A loop tyrosine, separated from another tyrosine by a single lysine, is the landmark of this site on the regulatory protein RecX from Candidatus Curtissbacteria. Beside it runs a helix with a mix of hydrophobic, polar and charged side chains. The binder is a 69-residue minibinder that faces the site with two helices. All structures and binding outcomes here are computed, not measured.

Target sequence: MPQITAIEPQKRKKGRFNIFLDGKFAFSADESFLVKNHLQIGQELTGLQVEKYIKETELTKLFDASLRFLSFRPRSEKETSQYLAKKIAHHDSIKYKQALASPQISVVIEKLKKYKYLDDLEFAKWWVSSRVKSNPKGLLFIKYELTKKGIAKDIIEKVLSKFPSETTLAKKAIGKKLKLWKKLPPPKLKNKVYLYLRGKGFNYDTAQEIFAFLQRKS

Starting binder: MTEREKRIENIRFLLRHARRLLREARAELAEARARGASPEEIADLEESVRLYERPIRNFEAWVRELEAQ

Each round applies its swaps to the incumbent, the best design so far. Round 1 is Arg54Tyr, and predicted affinity is lower than for the starting binder. Arg54, on binder helix 2, forms a salt bridge with the target's Asp64, while the tyrosine variant cannot be placed reliably on the target. Losing a positive charge opposite an acidic residue is the likely cost. Arg54 stays.

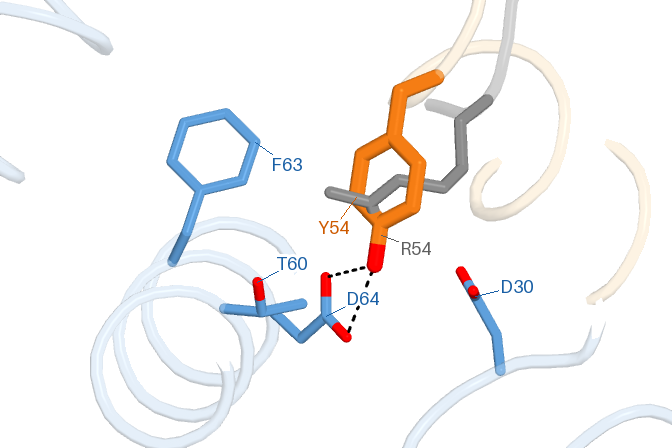
Arg54Tyr, with the old side chain in gray, the new one in orange, and target residues Asp30, Thr60, Phe63 and Asp64 in blue. Throughout, dashed lines are the polar contacts of just the one model drawn; only those that persist from model to model count as bonds in the text.

The Ala25Lys variant of round 2 is predicted to be a stronger binder than the incumbent. Position 25 is on binder helix 1, and neither alanine nor lysine makes a lasting contact with the target, so the contacts do not explain the gain. Lys25 is carried forward.

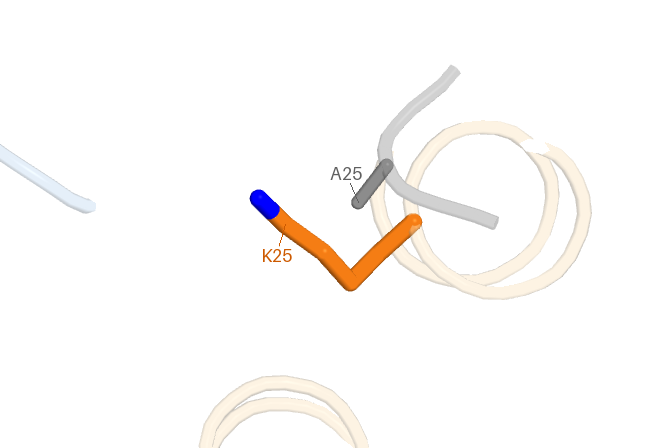
Ala25Lys, with no target residue near enough to be drawn.

In round 3, Leu51Phe together with Phe59Tyr is expected to lower affinity. Both are on binder helix 2. Leu51 rests against the target's Tyr115, and phenylalanine also reaches Phe63 and Lys111. The binder's Phe59 lies on target Leu67 and Tyr117; tyrosine keeps Leu67 and hydrogen-bonds to its backbone, but trades Tyr117 for Ser71. Elsewhere, binder His17 stops packing against target Lys116, and binder Glu47 loses a salt bridge to target Lys36. The bulkier side chains may shift the binder, though neither swap can be blamed alone. Both are discarded.

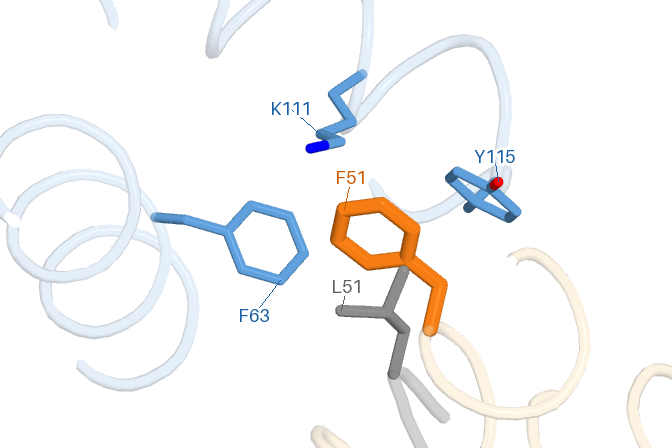
Leu51Phe beside target residues Phe63, Lys111 and Tyr115.

For Arg7Trp with Leu21Met in round 4, the prediction is improved binding. On binder helix 1, Arg7 hydrogen-bonds to the target's Ser71 and touches Phe72, but sits near the similarly charged Arg68. Tryptophan lies against all of these and hydrogen-bonds to both the side chain and backbone of Ser71, plausibly replacing repulsion with a broad aromatic contact. Further along the helix, Met21 gives up the contact Leu21 has with target Lys116. Binder Leu14 and Tyr52 gain packing against target Ser71 and Tyr117 respectively, and binder Ser48 gains a hydrogen bond to target Tyr115. This round cannot divide the credit, and both swaps enter the incumbent.

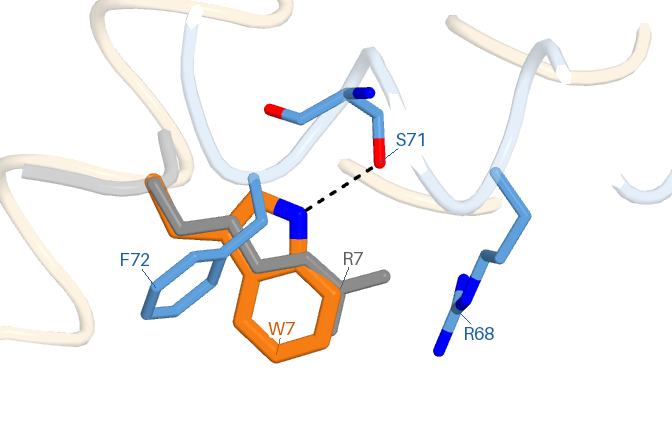
Arg7Trp beside target residues Arg68, Ser71 and Phe72.

Round 5, Trp7Arg, is one to drop: it is predicted to bind far worse. Arginine retains a hydrogen bond to the target's Ser71 and contact with Phe72, but lacks the ring's packing against Arg68 and Ser71. Binder Leu14 also comes off that serine. Because Met21 remains, this reversal isolates position 7 and points to tryptophan as the source of the previous gain.

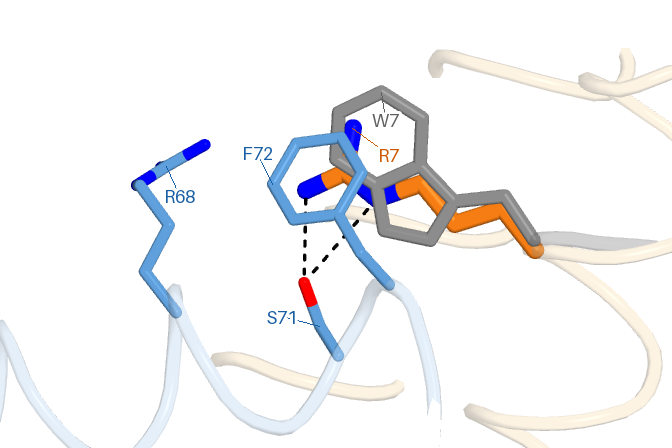
Trp7Arg beside target residues Arg68, Ser71 and Phe72.

Consider Trp7Phe in round 6. Relative to the incumbent, computed affinity is sharply lowered. No dependable bound arrangement emerges, so there are no new contacts to compare. An aromatic ring alone seems insufficient, perhaps because phenylalanine is smaller and lacks the indole NH that can donate a hydrogen bond to the target's Ser71. Trp7 stays.

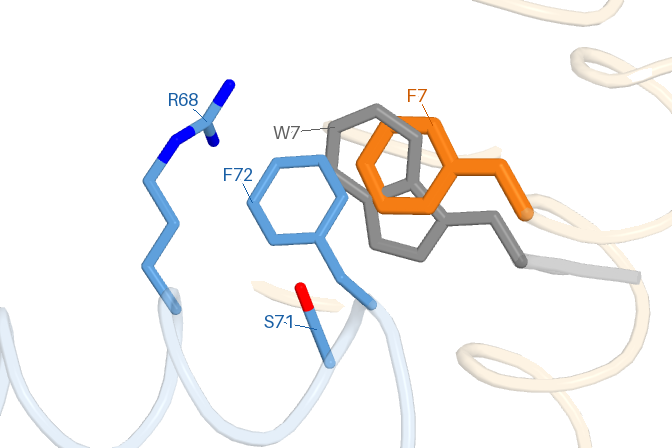
Trp7Phe beside target residues Arg68, Ser71 and Phe72.

Round 7 pairs Leu51Lys with Glu65Met, and predicted affinity is far lower than the incumbent's. On binder helix 2, Leu51 touches target Tyr115 and Glu65 forms a salt bridge with target Arg68; the variant has no trustworthy placement. Lysine would bring a positive charge into a hydrophobic contact near the target's Lys111, and methionine cannot form the salt bridge. Either could contribute, and neither is kept.

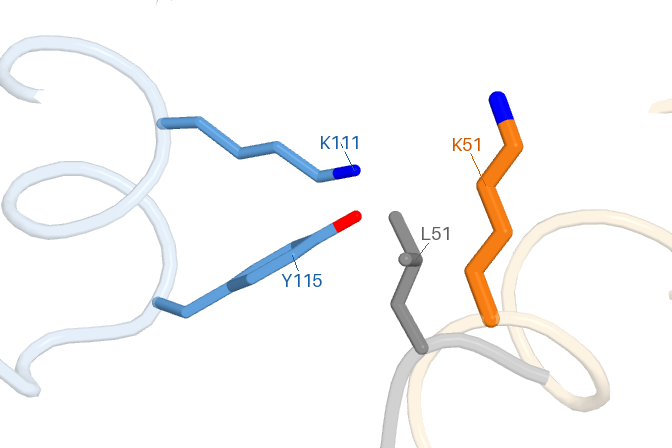
Leu51Lys beside target residues Lys111 and Tyr115.

The His17Phe variant of round 8 is about the same as the incumbent in modelled binding. His17, on binder helix 1, hydrogen-bonds to the backbone of the target's Tyr115 and Lys116 and leans on Lys116 and Tyr117. Phenylalanine preserves the packing without the hydrogen bonds, which suggests that a ring against this loop supplies much of what is needed. His17 is retained.

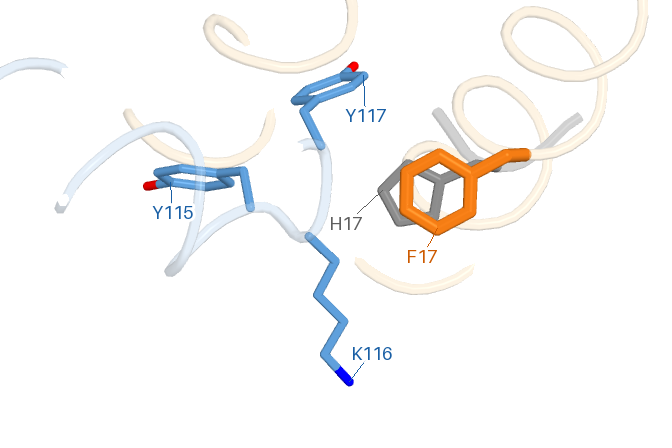
His17Phe beside target residues Tyr115, Lys116 and Tyr117.

In round 9, Asn10Ile is expected to lower affinity greatly. Asn10, on binder helix 1, hydrogen-bonds to the backbone of the target's Leu70 and Ser71. With isoleucine, the binder's position becomes uncertain. A branched hydrocarbon probably leaves those backbone groups without a partner and may crowd them. The swap is discarded.

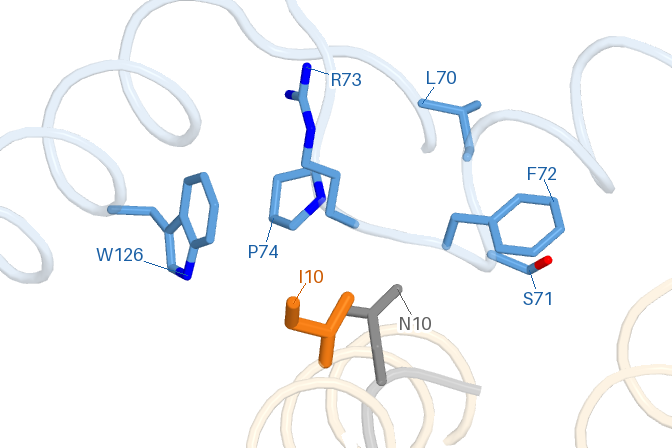
Asn10Ile beside target residues Leu70, Ser71, Phe72, Arg73, Pro74 and Trp126.

For Arg54Met in round 10, the prediction is impaired binding. In the incumbent, Arg54 forms salt bridges with the target's Asp30 and Asp64. Methionine exchanges them for a hydrophobic contact with target Phe63. With tyrosine and methionine both falling short, positive charge appears to be what matters here, and Arg54 stays.

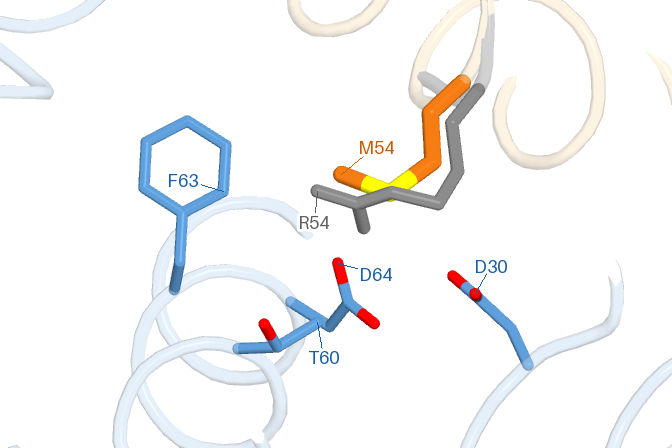
Arg54Met beside target residues Asp30, Thr60, Phe63 and Asp64.

Round 11, Pro55Asp, is a keeper: it is predicted to bind better. Pro55, on binder helix 2, sits against the target's Leu67 and Tyr117. Aspartate holds those contacts and adds a hydrogen bond to Tyr117, despite lying near the target's negative Asp64. Binder Asn10 gains contact with target Phe72, binder Leu51 reaches target Phe63, and binder Asp44 forms a salt bridge with target Lys114, while binder Ser48 loses its hydrogen bond to target Tyr115. The gain may come from the new hydrogen bond, from relieving a helix of proline, or from both. This variant becomes the incumbent.

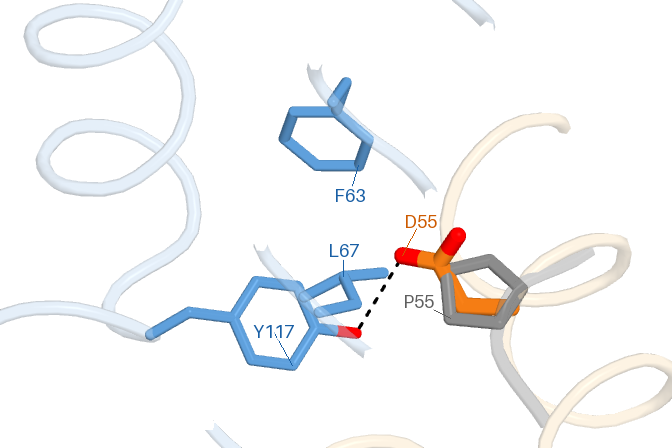
Pro55Asp beside target residues Phe63, Leu67 and Tyr117.

Consider Asp44Glu with Glu65Arg in round 12. Computed affinity is neither appreciably raised nor lowered. At binder position 44 on helix 2, the longer acid maintains the salt bridge to target Lys114. At position 65, arginine forfeits the bridge to target Arg68 and finds no stable partner. That bridge may matter little, unless the swaps offset each other. The incumbent stands.

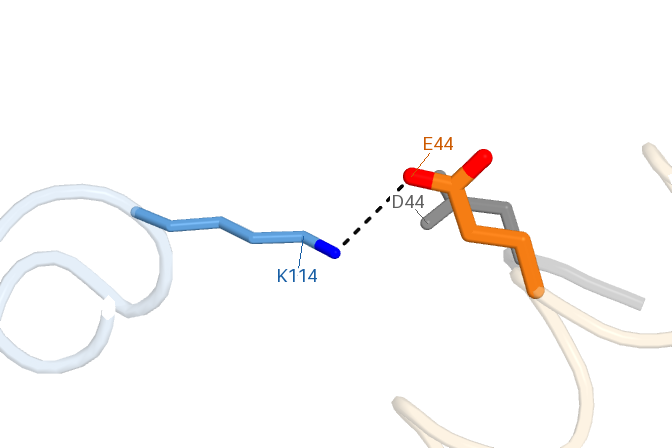
Asp44Glu beside target residue Lys114.

Round 13 is Ser48Ala, and predicted affinity is similar to the incumbent's. Ser48, on binder helix 2, now only grazes the target's Tyr115, and alanine does likewise. With its hydrogen bond already gone, the hydroxyl seems dispensable. The swap is not taken up.

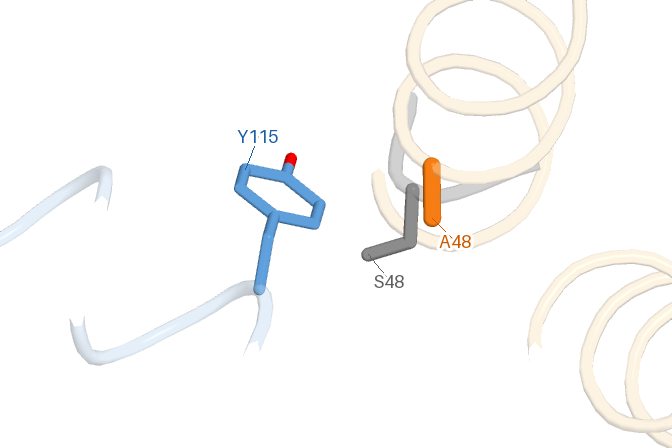
Ser48Ala beside target residue Tyr115.

The Glu65Arg variant of round 14 is essentially no different from the incumbent in predicted binding. Made alone, the swap replaces the salt bridge to target Arg68 with neighbouring positive charges, and binder Asp55 slips off target Leu67. Tolerance of a charge reversal suggests that this pairing near the binder's end adds little, perhaps because water screens it. Glu65 remains.

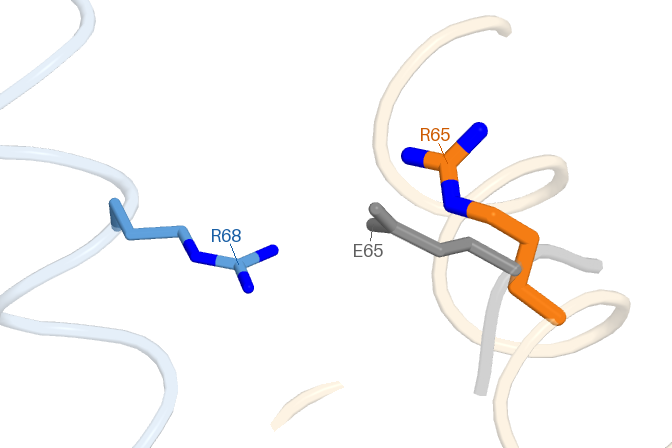
Glu65Arg beside target residue Arg68.

In round 15, Ala18Ile together with Arg50Gln is expected to lower affinity greatly. Ala18, on binder helix 1, just brushes the target's Tyr117, whereas isoleucine presses against it. On helix 2, glutamine removes the charge of Arg50 near target Lys36 and makes no persistent contact. Binder Ile11 and Phe59 now pack against target Ser71 in place of Trp7 and Leu14. Binder Met21 meets target Lys116, and binder His17 loses its hydrogen bond to the backbone of target Tyr115. Extra bulk at position 18 may lever helix 1 out of position, but the swaps are not tested separately. Neither is kept.

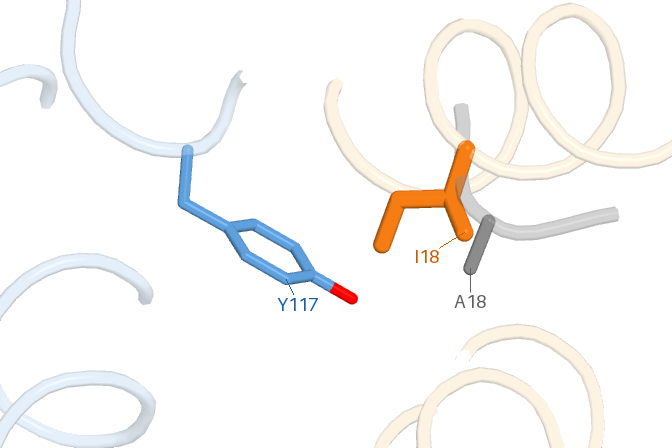
Ala18Ile beside target residue Tyr117.

The best design overall is the incumbent from round 11, carrying Arg7Trp, Leu21Met, Ala25Lys and Pro55Asp. It is predicted to bind far better than the starting binder, and its interface is modelled with confidence.

Final binder: MTEREKWIENIRFLLRHARRMLREKRAELAEARARGASPEEIADLEESVRLYERDIRNFEAWVRELEAQ

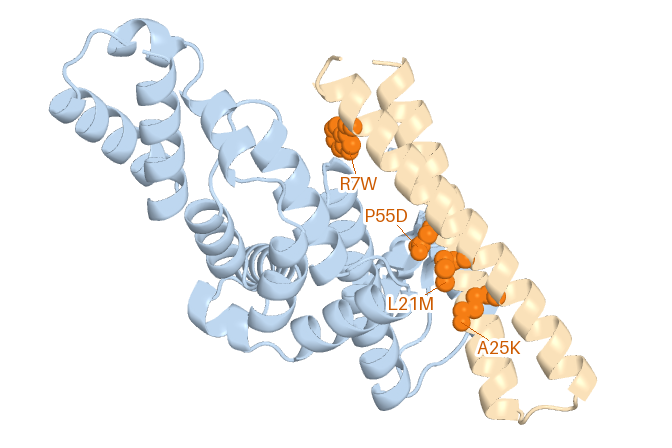
The final complex, with the target in pale blue, the binder in pale orange, and side chains that differ from the start as orange spheres.

On binder helix 1, the predictions favor tryptophan at position 7, covering the target's Arg68, Ser71 and Phe72 and hydrogen-bonding to the serine. They also favor a polar side chain such as asparagine at 10 to meet the target's backbone, and accept either histidine or phenylalanine at 17. On helix 2, they favor arginine at 54 opposite the target's Asp30 and Asp64, and aspartate over proline at 55 beside the target's Tyr117. The binder's Leu51, Tyr52, Phe59 and Trp62 supply hydrophobic cover for the target's Phe63, Leu67, Tyr115 and Tyr117, although none is varied alone. Binder positions 44, 48 and 65 appear to have some latitude.

The predictions argue against arginine or phenylalanine at binder position 7, isoleucine at 10, and uncharged side chains at 54. On the weaker evidence of paired swaps, they also discourage added bulk or positive charge at 51 and added bulk at 18.